Student: The target is a DUF5519 family protein from Anaerolineae, possibly one domain of it: MSTLRDELVKRLEALPDVKVALWKDTGLLCVFHKDKEIAHFQNEGEIDIRLTPAIIKQQGLRPPQNTTYHLDRSKNSRWIVQSLAQAEALDKIVELVHLATEL
The starting binder is a 92-residue minibinder: GVEEIIKKYGLDFREEAAKIEALIRDVDRLYNATNDPQEKKFIAKLGMFDLEDLQEQVEDLLQDPSVSAKTVENFRKFIQKIKEDLILPKLQ

Structure prediction before any mutation:
């Protein structure tokens, strides 16, 4: 039985020019578009996605309340953590990563 | 430590230096809280990532033509020293 992260990875690798791989020997699972990192998983249930502050604000994106990493991330950051705790989040996360490939 | 680097390079960037100091303290806390070498590298990579995000935010502000070339040079030296001294060794 696959996890929600496994299902997300499968859908992300279906996007053009997207590959999901470990970043060197760090254990960090990263999403690359044309060899540029546009997202990474910080655990089984959290993905960090590179967008823009404007898109983050426009779409009302908020990080999970109890994330382990990036606790005091600046409002000016291009990156936003999204929760993958529920299957309902899969479509939105794929949409956000697809948008990240266009930036 | 970070205090010495701020003292040497970061005087022009006190607000940004405070954010970087907090980041480095969080990285050190998490890095030292685990005995797993793979988790240590994971934490260090996330720290480098957050540092590069902060760098990018400041670099956008430094595009203002009123900002002197010396100020830009000092900031880049500051960031490079933080990377070299405080994070890159953790990624070894």
């Amino acid at each position: 039985m696959s996890t929600l992260r496994d299902e997300l990875v499968k859908r992300l690798e279906a996007l053009p020019d997207v590959k999901v791989a470990l970043w060197k020997d760090t254990g960090l699972l990263c999403v690359f578009h044309k060899d540029k990192e546009i997202a990474h998983f910080q655990n089984e249930g959290e993905i960090d996605i590179r967008l823009t502050p404007a898109i983050i604000k426009q779409q009302g994106l908020r990080p999970p309340q109890n994330t382990t990493y990036h606790l005091d991330r600046s409002k000016n950051s291009r990156w936003i953590v999204q929760s993958l705790a529920q299957a309902e989040a899969l479509d939105k996360i794929v949409e956000l990563v697809h948008l990240a490939t266009e930036l | 430590g970070v205090e010495e680097i701020i003292k040497k390079y970061g005087l022009d960037f006190r607000e940004e230096a405070a954010k970087i100091e907090a980041l480095i303290r969080d990285v050190d806390r998490l890095y030292n809280a685990t005995n797993d070498p793979q988790e240590k590298k994971f934490i260090a990579k996330l720290g480098m990532f957050d540092l590069e995000d902060l760098q990018e935010q400041v670099e956008d502000l430094l595009q203002d033509p009123s900002v002197s070339a010396k100020t830009v040079e000092n900031f880049r030296k500051f960031i490079q020293k933080i990377k070299e001294d405080l994070i890159l060794p953790k990624l070894q």
Where do the two meet?

Tutor: Mostly along the binder's helix 3. Its F42, K45, L46 and F49 lie against a largely nonpolar and aromatic patch on the target that includes W23, L28, Y69 and W79. Around that patch are charged target residues: D25 faces binder K41, R73 faces D50, and R50 and R78 face E56. Binder D53 and Q57 hydrogen-bond to the target's S77 and S74. All of this is computed: both the structures and the binding effects we discuss are inferences from modelling, not observations.

Student: Start with D53S. D53 is on helix 3, hydrogen-bonded to the target's S77 and touching W79. What does serine do there?

Tutor: Computed binding goes down sharply, so the parent stays as it was. The model no longer places the binder reliably, leaving no new contacts to read. Serine is shorter and uncharged, so it probably cannot replace what the aspartate does beside S77 and W79.

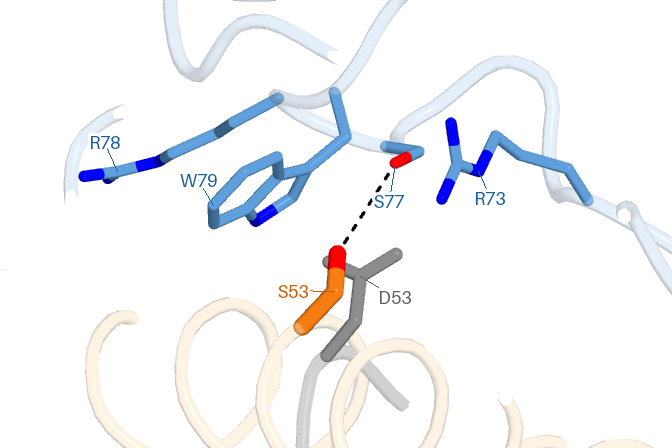
Close-up of D53S with target residues R73, S77, R78 and W79; the old side chain is gray, the new one orange and the target blue. Each close-up shows one of several predicted models, with close polar atoms joined by dashes; the discussion ignores those that don't recur across predictions.

Student: Next, L46Q. L46 sits mid-helix 3, against the target's L28 and Y69.

Tutor: The predicted effect is negative, and L46 is kept. Again the modelled complex has no dependable arrangement. One plausible reason is that a polar glutamine gives up nonpolar contact with L28 and Y69.

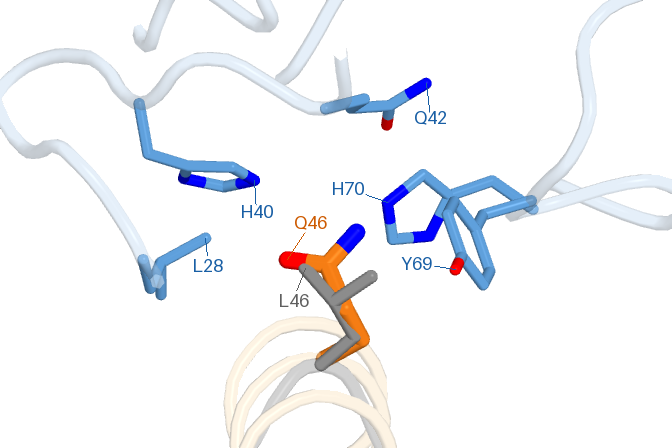
Close-up of L46Q with target residues L28, H40, Q42, Y69 and H70.

Student: What about Q38R? Q38 is near the start of helix 3 and touches the target's G27.

Tutor: Computed binding hardly changes, and the mutation is not carried forward. R38 leaves G27 for a faint contact with the target's D25 and T26. Arginine's positive charge could suit D25, but no salt bridge appears, which may be why nothing is gained.

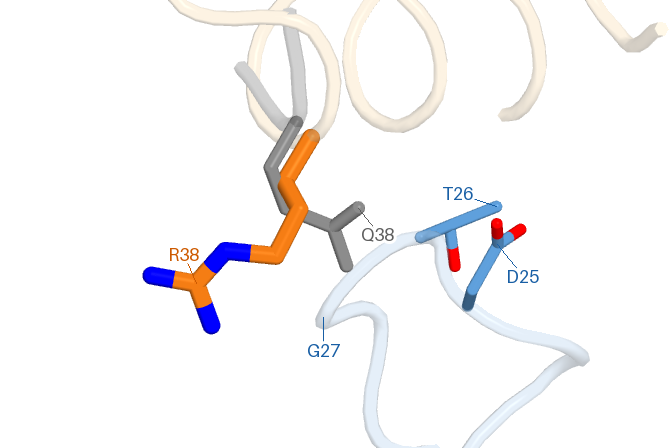
Close-up of Q38R with target residues D25, T26 and G27.

Student: Now a double design, F42M with D53E. F42 lies among the target's G27, L28, Q42 and Y69, and D53 is the residue we met beside S77.

Tutor: This pair is expected to reduce affinity, and the parent is unchanged. The model loses a trustworthy placement, so neither new side chain can be assessed. Methionine gives up the aromatic ring and glutamate is longer than aspartate, but nothing here separates their effects.

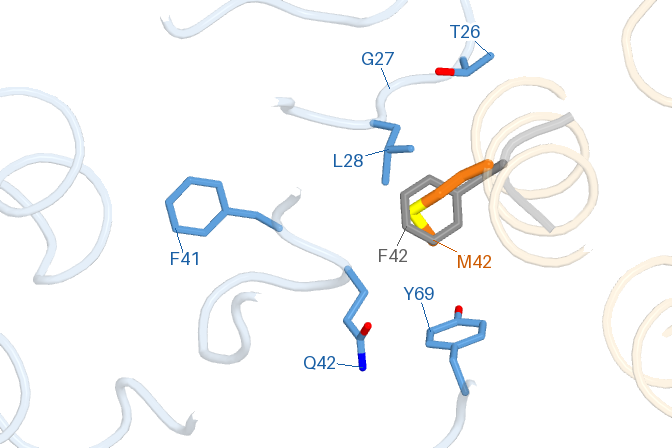
Close-up of F42M with target residues T26, G27, L28, F41, Q42 and Y69.

Student: F49Y adds only a hydroxyl group. F49 is on helix 3, against the target's E37, H40 and W79.

Tutor: Computed binding goes up, and Y49 joins the parent. The tyrosine keeps all three neighbours, also reaches L28, and hydrogen-bonds to E37. The likely benefit is an aromatic ring that can also satisfy a polar neighbour. Elsewhere, Q38 now touches T26, L46 touches Q42, and D53 gains a hydrogen bond to the backbone of R78.

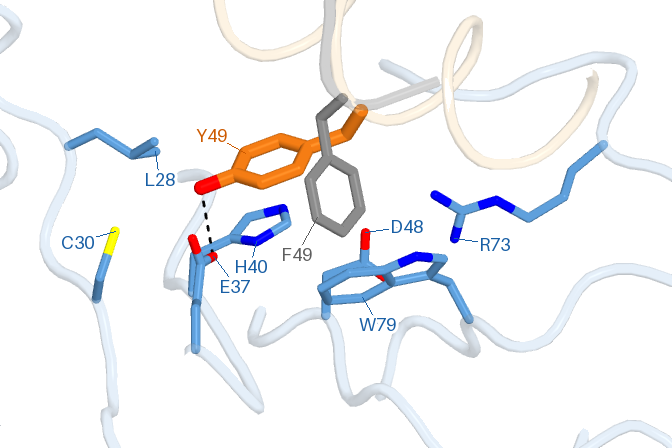
Close-up of F49Y with target residues L28, C30, E37, H40, D48, R73 and W79.

Student: Try L46Q again, this time beside Y49. In this parent, L46 touches the target's Q42 and Y69.

Tutor: Here the same mutation is expected to enhance affinity, and Q46 is carried forward. It stays against Y69, drops Q42, and gains both contact and a hydrogen bond with H70. That polar partner probably helps. Y49 also picks up a hydrogen bond to H40, although F42 loses G27. Why the background matters so much is not clear from the contacts.

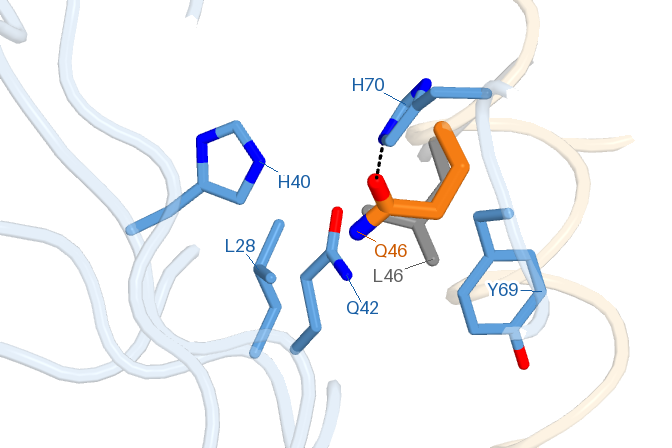
Close-up of L46Q, made in the parent carrying Y49, with target residues L28, H40, Q42, Y69 and H70.

Student: Then D26R, on helix 2. D26 is an acid close to another acid, the target's D72.

Tutor: The predicted effect is positive, so R26 enters the parent. Two like charges become a salt bridge between R26 and D72, a natural candidate for the improvement. There are other shifts: F42 touches T26 and the backbone of L91 hydrogen-bonds to K24, while D60 loses its salt bridge with R78.

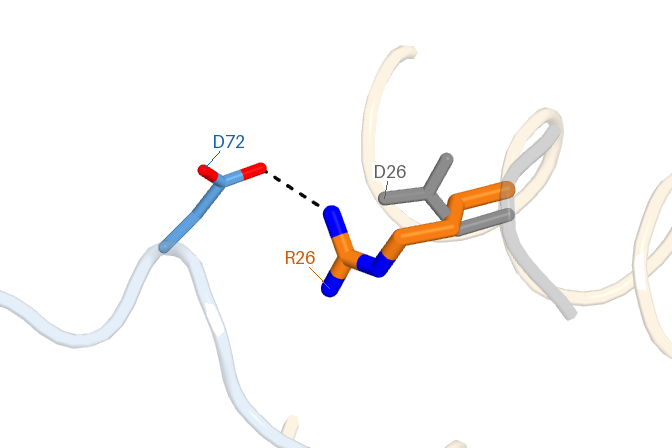
Close-up of D26R with target residue D72.

Student: K41N is next. K41 forms a salt bridge with the target's D25 and touches T26.

Tutor: Computed binding falls a long way, and K41 stays. N41 still touches T26, but asparagine has no charge to pair with D25, and that loss probably hurts. F42's contact with T26 and L91's backbone hydrogen bond to K24 vanish too, while Q38 gains contact with T26.

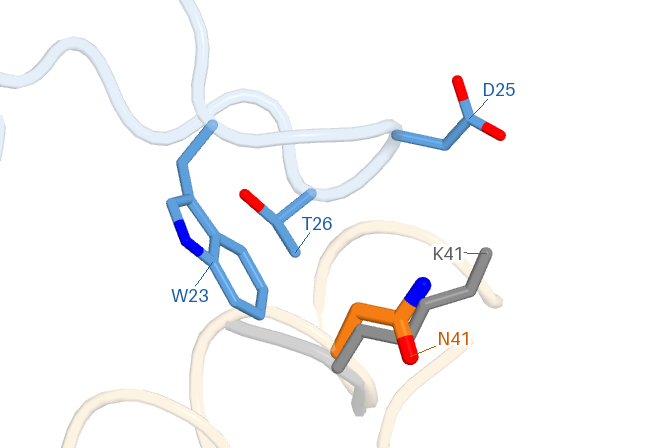
Close-up of K41N with target residues W23, D25 and T26.

Student: And K45A? K45 is one helical turn further on, against the target's W23 and L28.

Tutor: It is expected to reduce affinity greatly, so K45 remains. A45 keeps W23 and touches T26, but no longer reaches L28. The much smaller side chain probably covers too little of this patch. Its neighbours Q38, K41 and F42 trade some contacts around D25, T26 and G27, without any rescue in the prediction.

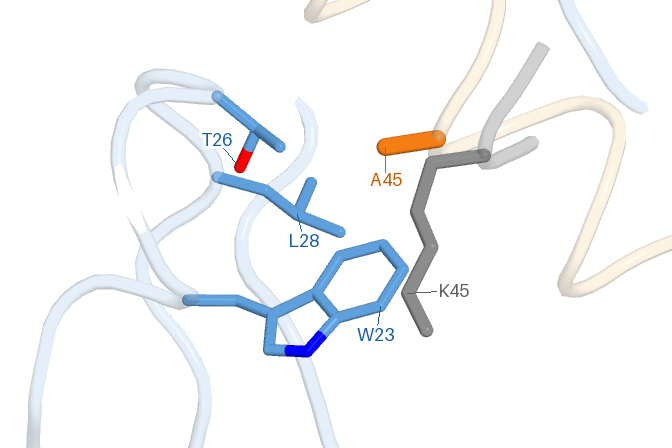
Close-up of K45A with target residues W23, T26 and L28.

Student: Another pair, F42R with Q46N. F42 touches the target's T26, L28, Q42 and Y69; Q46 hydrogen-bonds to H70.

Tutor: Computed binding goes down, and neither mutation is kept. N46 retains its contacts with Y69 and H70, including the hydrogen bond. R42 hydrogen-bonds to the backbone of T26 but loses L28, Q42 and Y69. That makes swapping an aromatic ring for a charged chain the likelier problem, though the two changes were never tested apart.

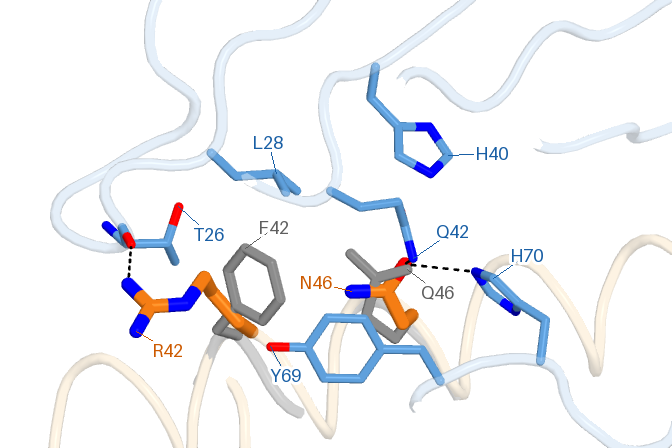
Close-up of F42R and Q46N with target residues T26, L28, H40, Q42, Y69 and H70.

Student: D50N keeps nearly the same size but removes the charge. D50 hydrogen-bonds to the target's H70 and forms a salt bridge with R73.

Tutor: The predicted effect is strongly negative, and D50 stays. N50 has only weak contact with L71, D72 and R73; the hydrogen bond and the salt bridge are both gone. With size almost unchanged, the missing negative charge is the likely cause.

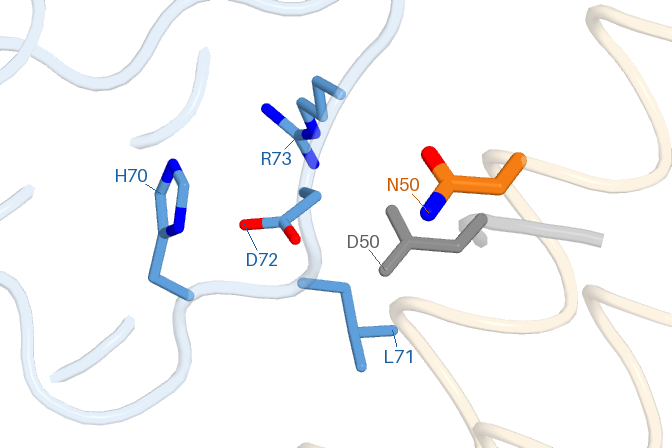
Close-up of D50N with target residues H70, L71, D72 and R73.

Student: What if the new tyrosine is cut back, with Y49A? Y49 now touches L28, E37, H40 and W79 on the target, with hydrogen bonds to E37 and H40.

Tutor: Computed binding drops steeply, and Y49 is retained. The model finds no reliable placement for the binder, so A49's surroundings cannot be described. Alanine has neither the ring nor the hydroxyl, so it presumably cannot fill this spot.

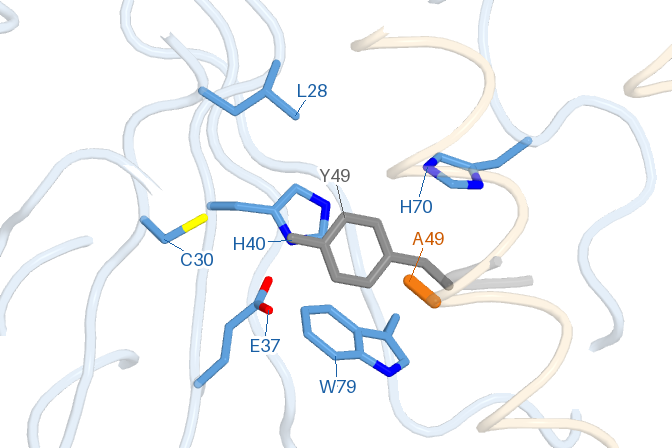
Close-up of Y49A with target residues L28, C30, E37, H40, H70 and W79.

Student: E56F puts an aromatic ring further along helix 3, where E56 forms salt bridges with the target's R50 and R78.

Tutor: It is expected to reduce affinity by a large margin, and the parent keeps E56. F56 still lies against R78, but both salt bridges disappear. Contact alone seems a poor substitute for negative charge between two arginines. Some contacts at Q38, F42 and L91 are lost as well.

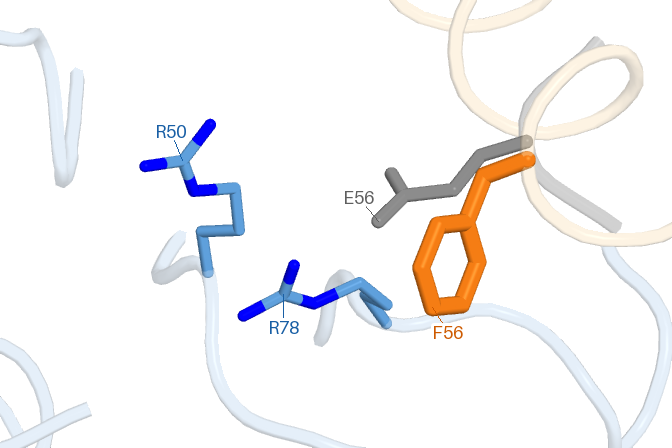
Close-up of E56F with target residues R50 and R78.

Student: Back to helix 2 for a pair, E16M with K19L. Neither E16 nor K19 has a lasting contact with the target.

Tutor: Together they send computed binding up, and both enter the parent. L19 now touches the target's S74, while M16 still touches nothing there. Nearby, A22 meets D72 and L30 meets T68; K41 reaches W23 as L91 leaves it. The contact points to L19, but the benefit belongs to the pair, since neither change is tested alone.

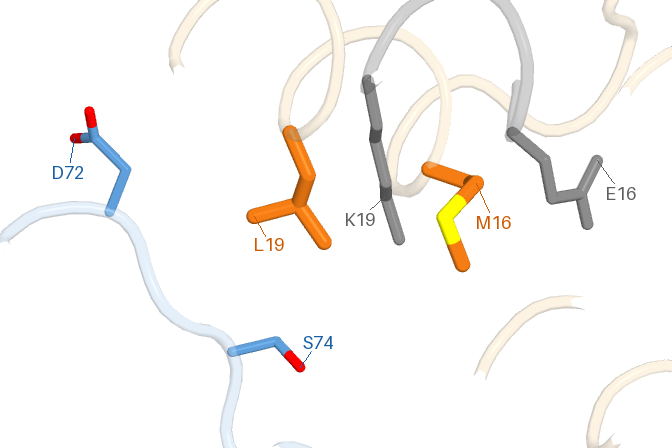
Close-up of E16M and K19L with target residues D72 and S74.

Student: E56D keeps the charge on a shorter side chain. Is that enough for R50 and R78?

Tutor: Not according to the prediction: computed binding goes down, and E56 stays. D56 keeps the salt bridge with R50 but loses R78 entirely. The shorter acid probably cannot serve both arginines.

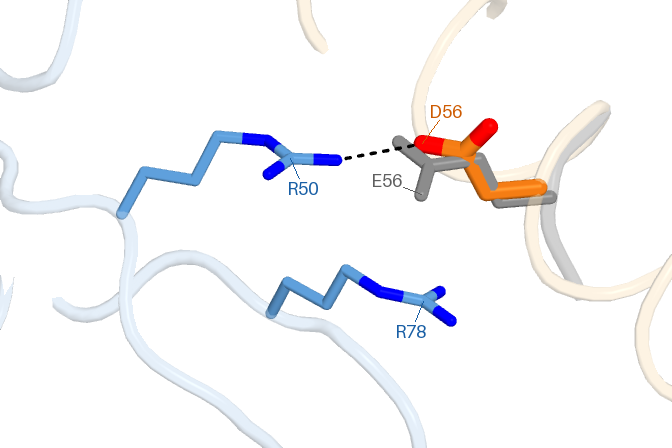
Close-up of E56D with target residues R50 and R78.

Student: Now K45R with E56L. One keeps a positive charge near the target's W23 and L28; the other puts a nonpolar side chain by R50 and R78.

Tutor: The pair has a strongly negative predicted effect, and the parent is unchanged. R45 holds W23 and L28 and even adds a salt bridge with E37. L56, however, has only slight contact with the two arginines and no salt bridge. Lost charge at 56 is the likelier culprit, but K45R has no test of its own.

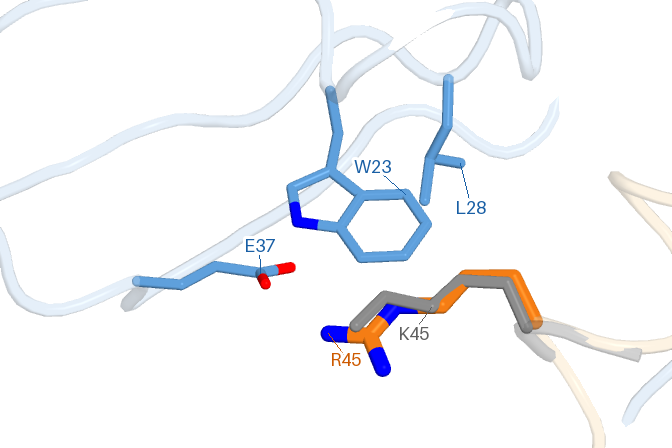
Close-up of K45R with target residues W23, L28 and E37.

Student: And E56A with D60Y? In this parent, D60 also forms a salt bridge with the target's R78.

Tutor: Computed binding falls heavily, and both acids stay. Neither A56 nor Y60 holds a contact with the target, so every salt bridge to R50 and R78 from these positions is gone. The helix 2 contacts of L19, A22 and L30 fade too. Losing two negative charges beside arginines is a reasonable explanation, but the shares of each cannot be divided.

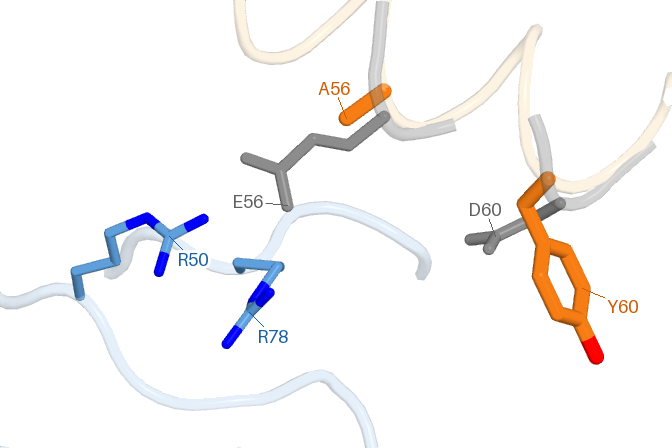
Close-up of E56A and D60Y with target residues R50 and R78.

Student: R26K swaps one positive side chain for another. R26 pairs with the target's D72 and touches L71.

Tutor: The prediction is essentially level, and R26 is kept. K26 gives up D72 and L71 but hydrogen-bonds to the backbone of Y69. A22 and L30 also lose their contacts with D72 and T68. Perhaps the new bond offsets those losses; the contacts alone do not settle it.

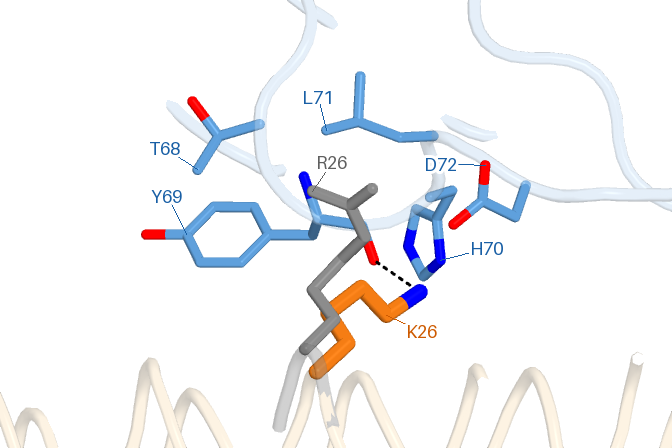
Close-up of R26K with target residues T68, Y69, H70, L71 and D72.

Student: D60N removes just the charge that faces the target's R78.

Tutor: Computed binding is practically unchanged, and D60 stays. N60 has no contact with the target, so the salt bridge is lost, while L91 regains contact with W23. E56 still pairs with R78 in the parent, which may be why D60's charge matters little.

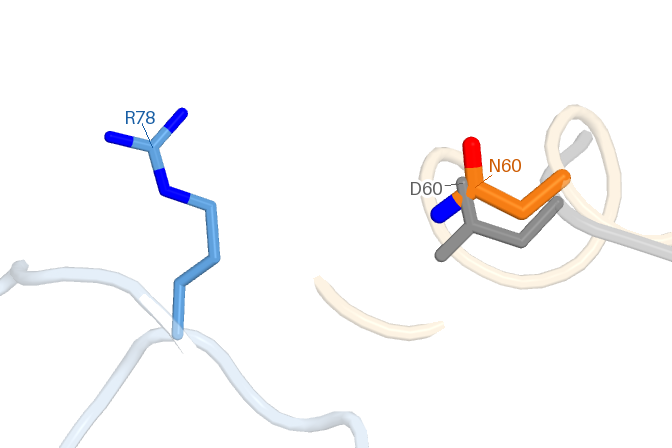
Close-up of D60N with target residue R78.

Student: Which design stands as the overall best, then?

Tutor: The parent with E16M, K19L, D26R, L46Q and F49Y. Its computed binding is far above the starting design's, and its predicted interface is well defined.
The best design is: GVEEIIKKYGLDFREMAALIEALIRRVDRLYNATNDPQEKKFIAKQGMYDLEDLQEQVEDLLQDPSVSAKTVENFRKFIQKIKEDLILPKLQ

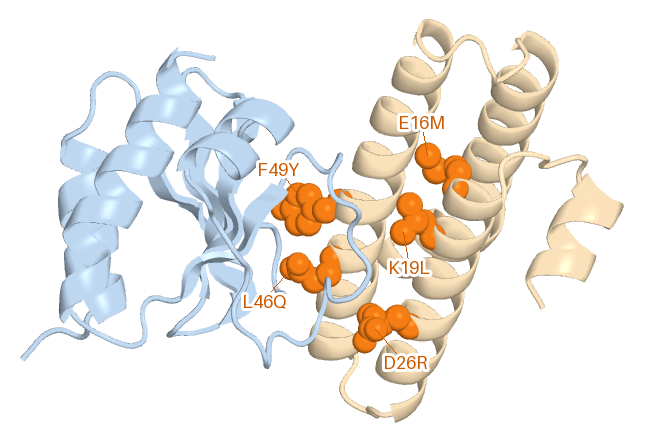
The whole final complex, with the target pale blue, the binder pale orange and the side chains that differ from the start as orange spheres.

Student: So what does this target want from a binder?

Tutor: The predictions favor a helix 3 that combines an aromatic centre with well-placed charges. Position 49 wants tyrosine, which covers L28 and W79 while hydrogen-bonding to E37 and H40; alanine is to be avoided. Position 42 appears to want phenylalanine, though both replacements were tested alongside other mutations. Glutamine suits 46 once Y49 is present, but not before.

The charges should mirror the target's. Keep lysine at 41 for D25, and a long side chain at 45 over W23 and L28. Keep aspartate at 50 for H70 and R73, and at 53 for S77. Position 56 wants glutamate specifically: aspartate loses R78, and every uncharged replacement comes out far worse, although two of those three were paired with other changes.

On helix 2, a positive residue at 26 is favored near D72, with arginine and lysine about equal. Leucine at 19 is promising beside S74, with its credit still shared with M16. Positions 38 and 60 look more forgiving, at least for Q38R and D60N. Above all, avoid stripping charge from 41, 50 or 56, or placing an acid at 26 against D72.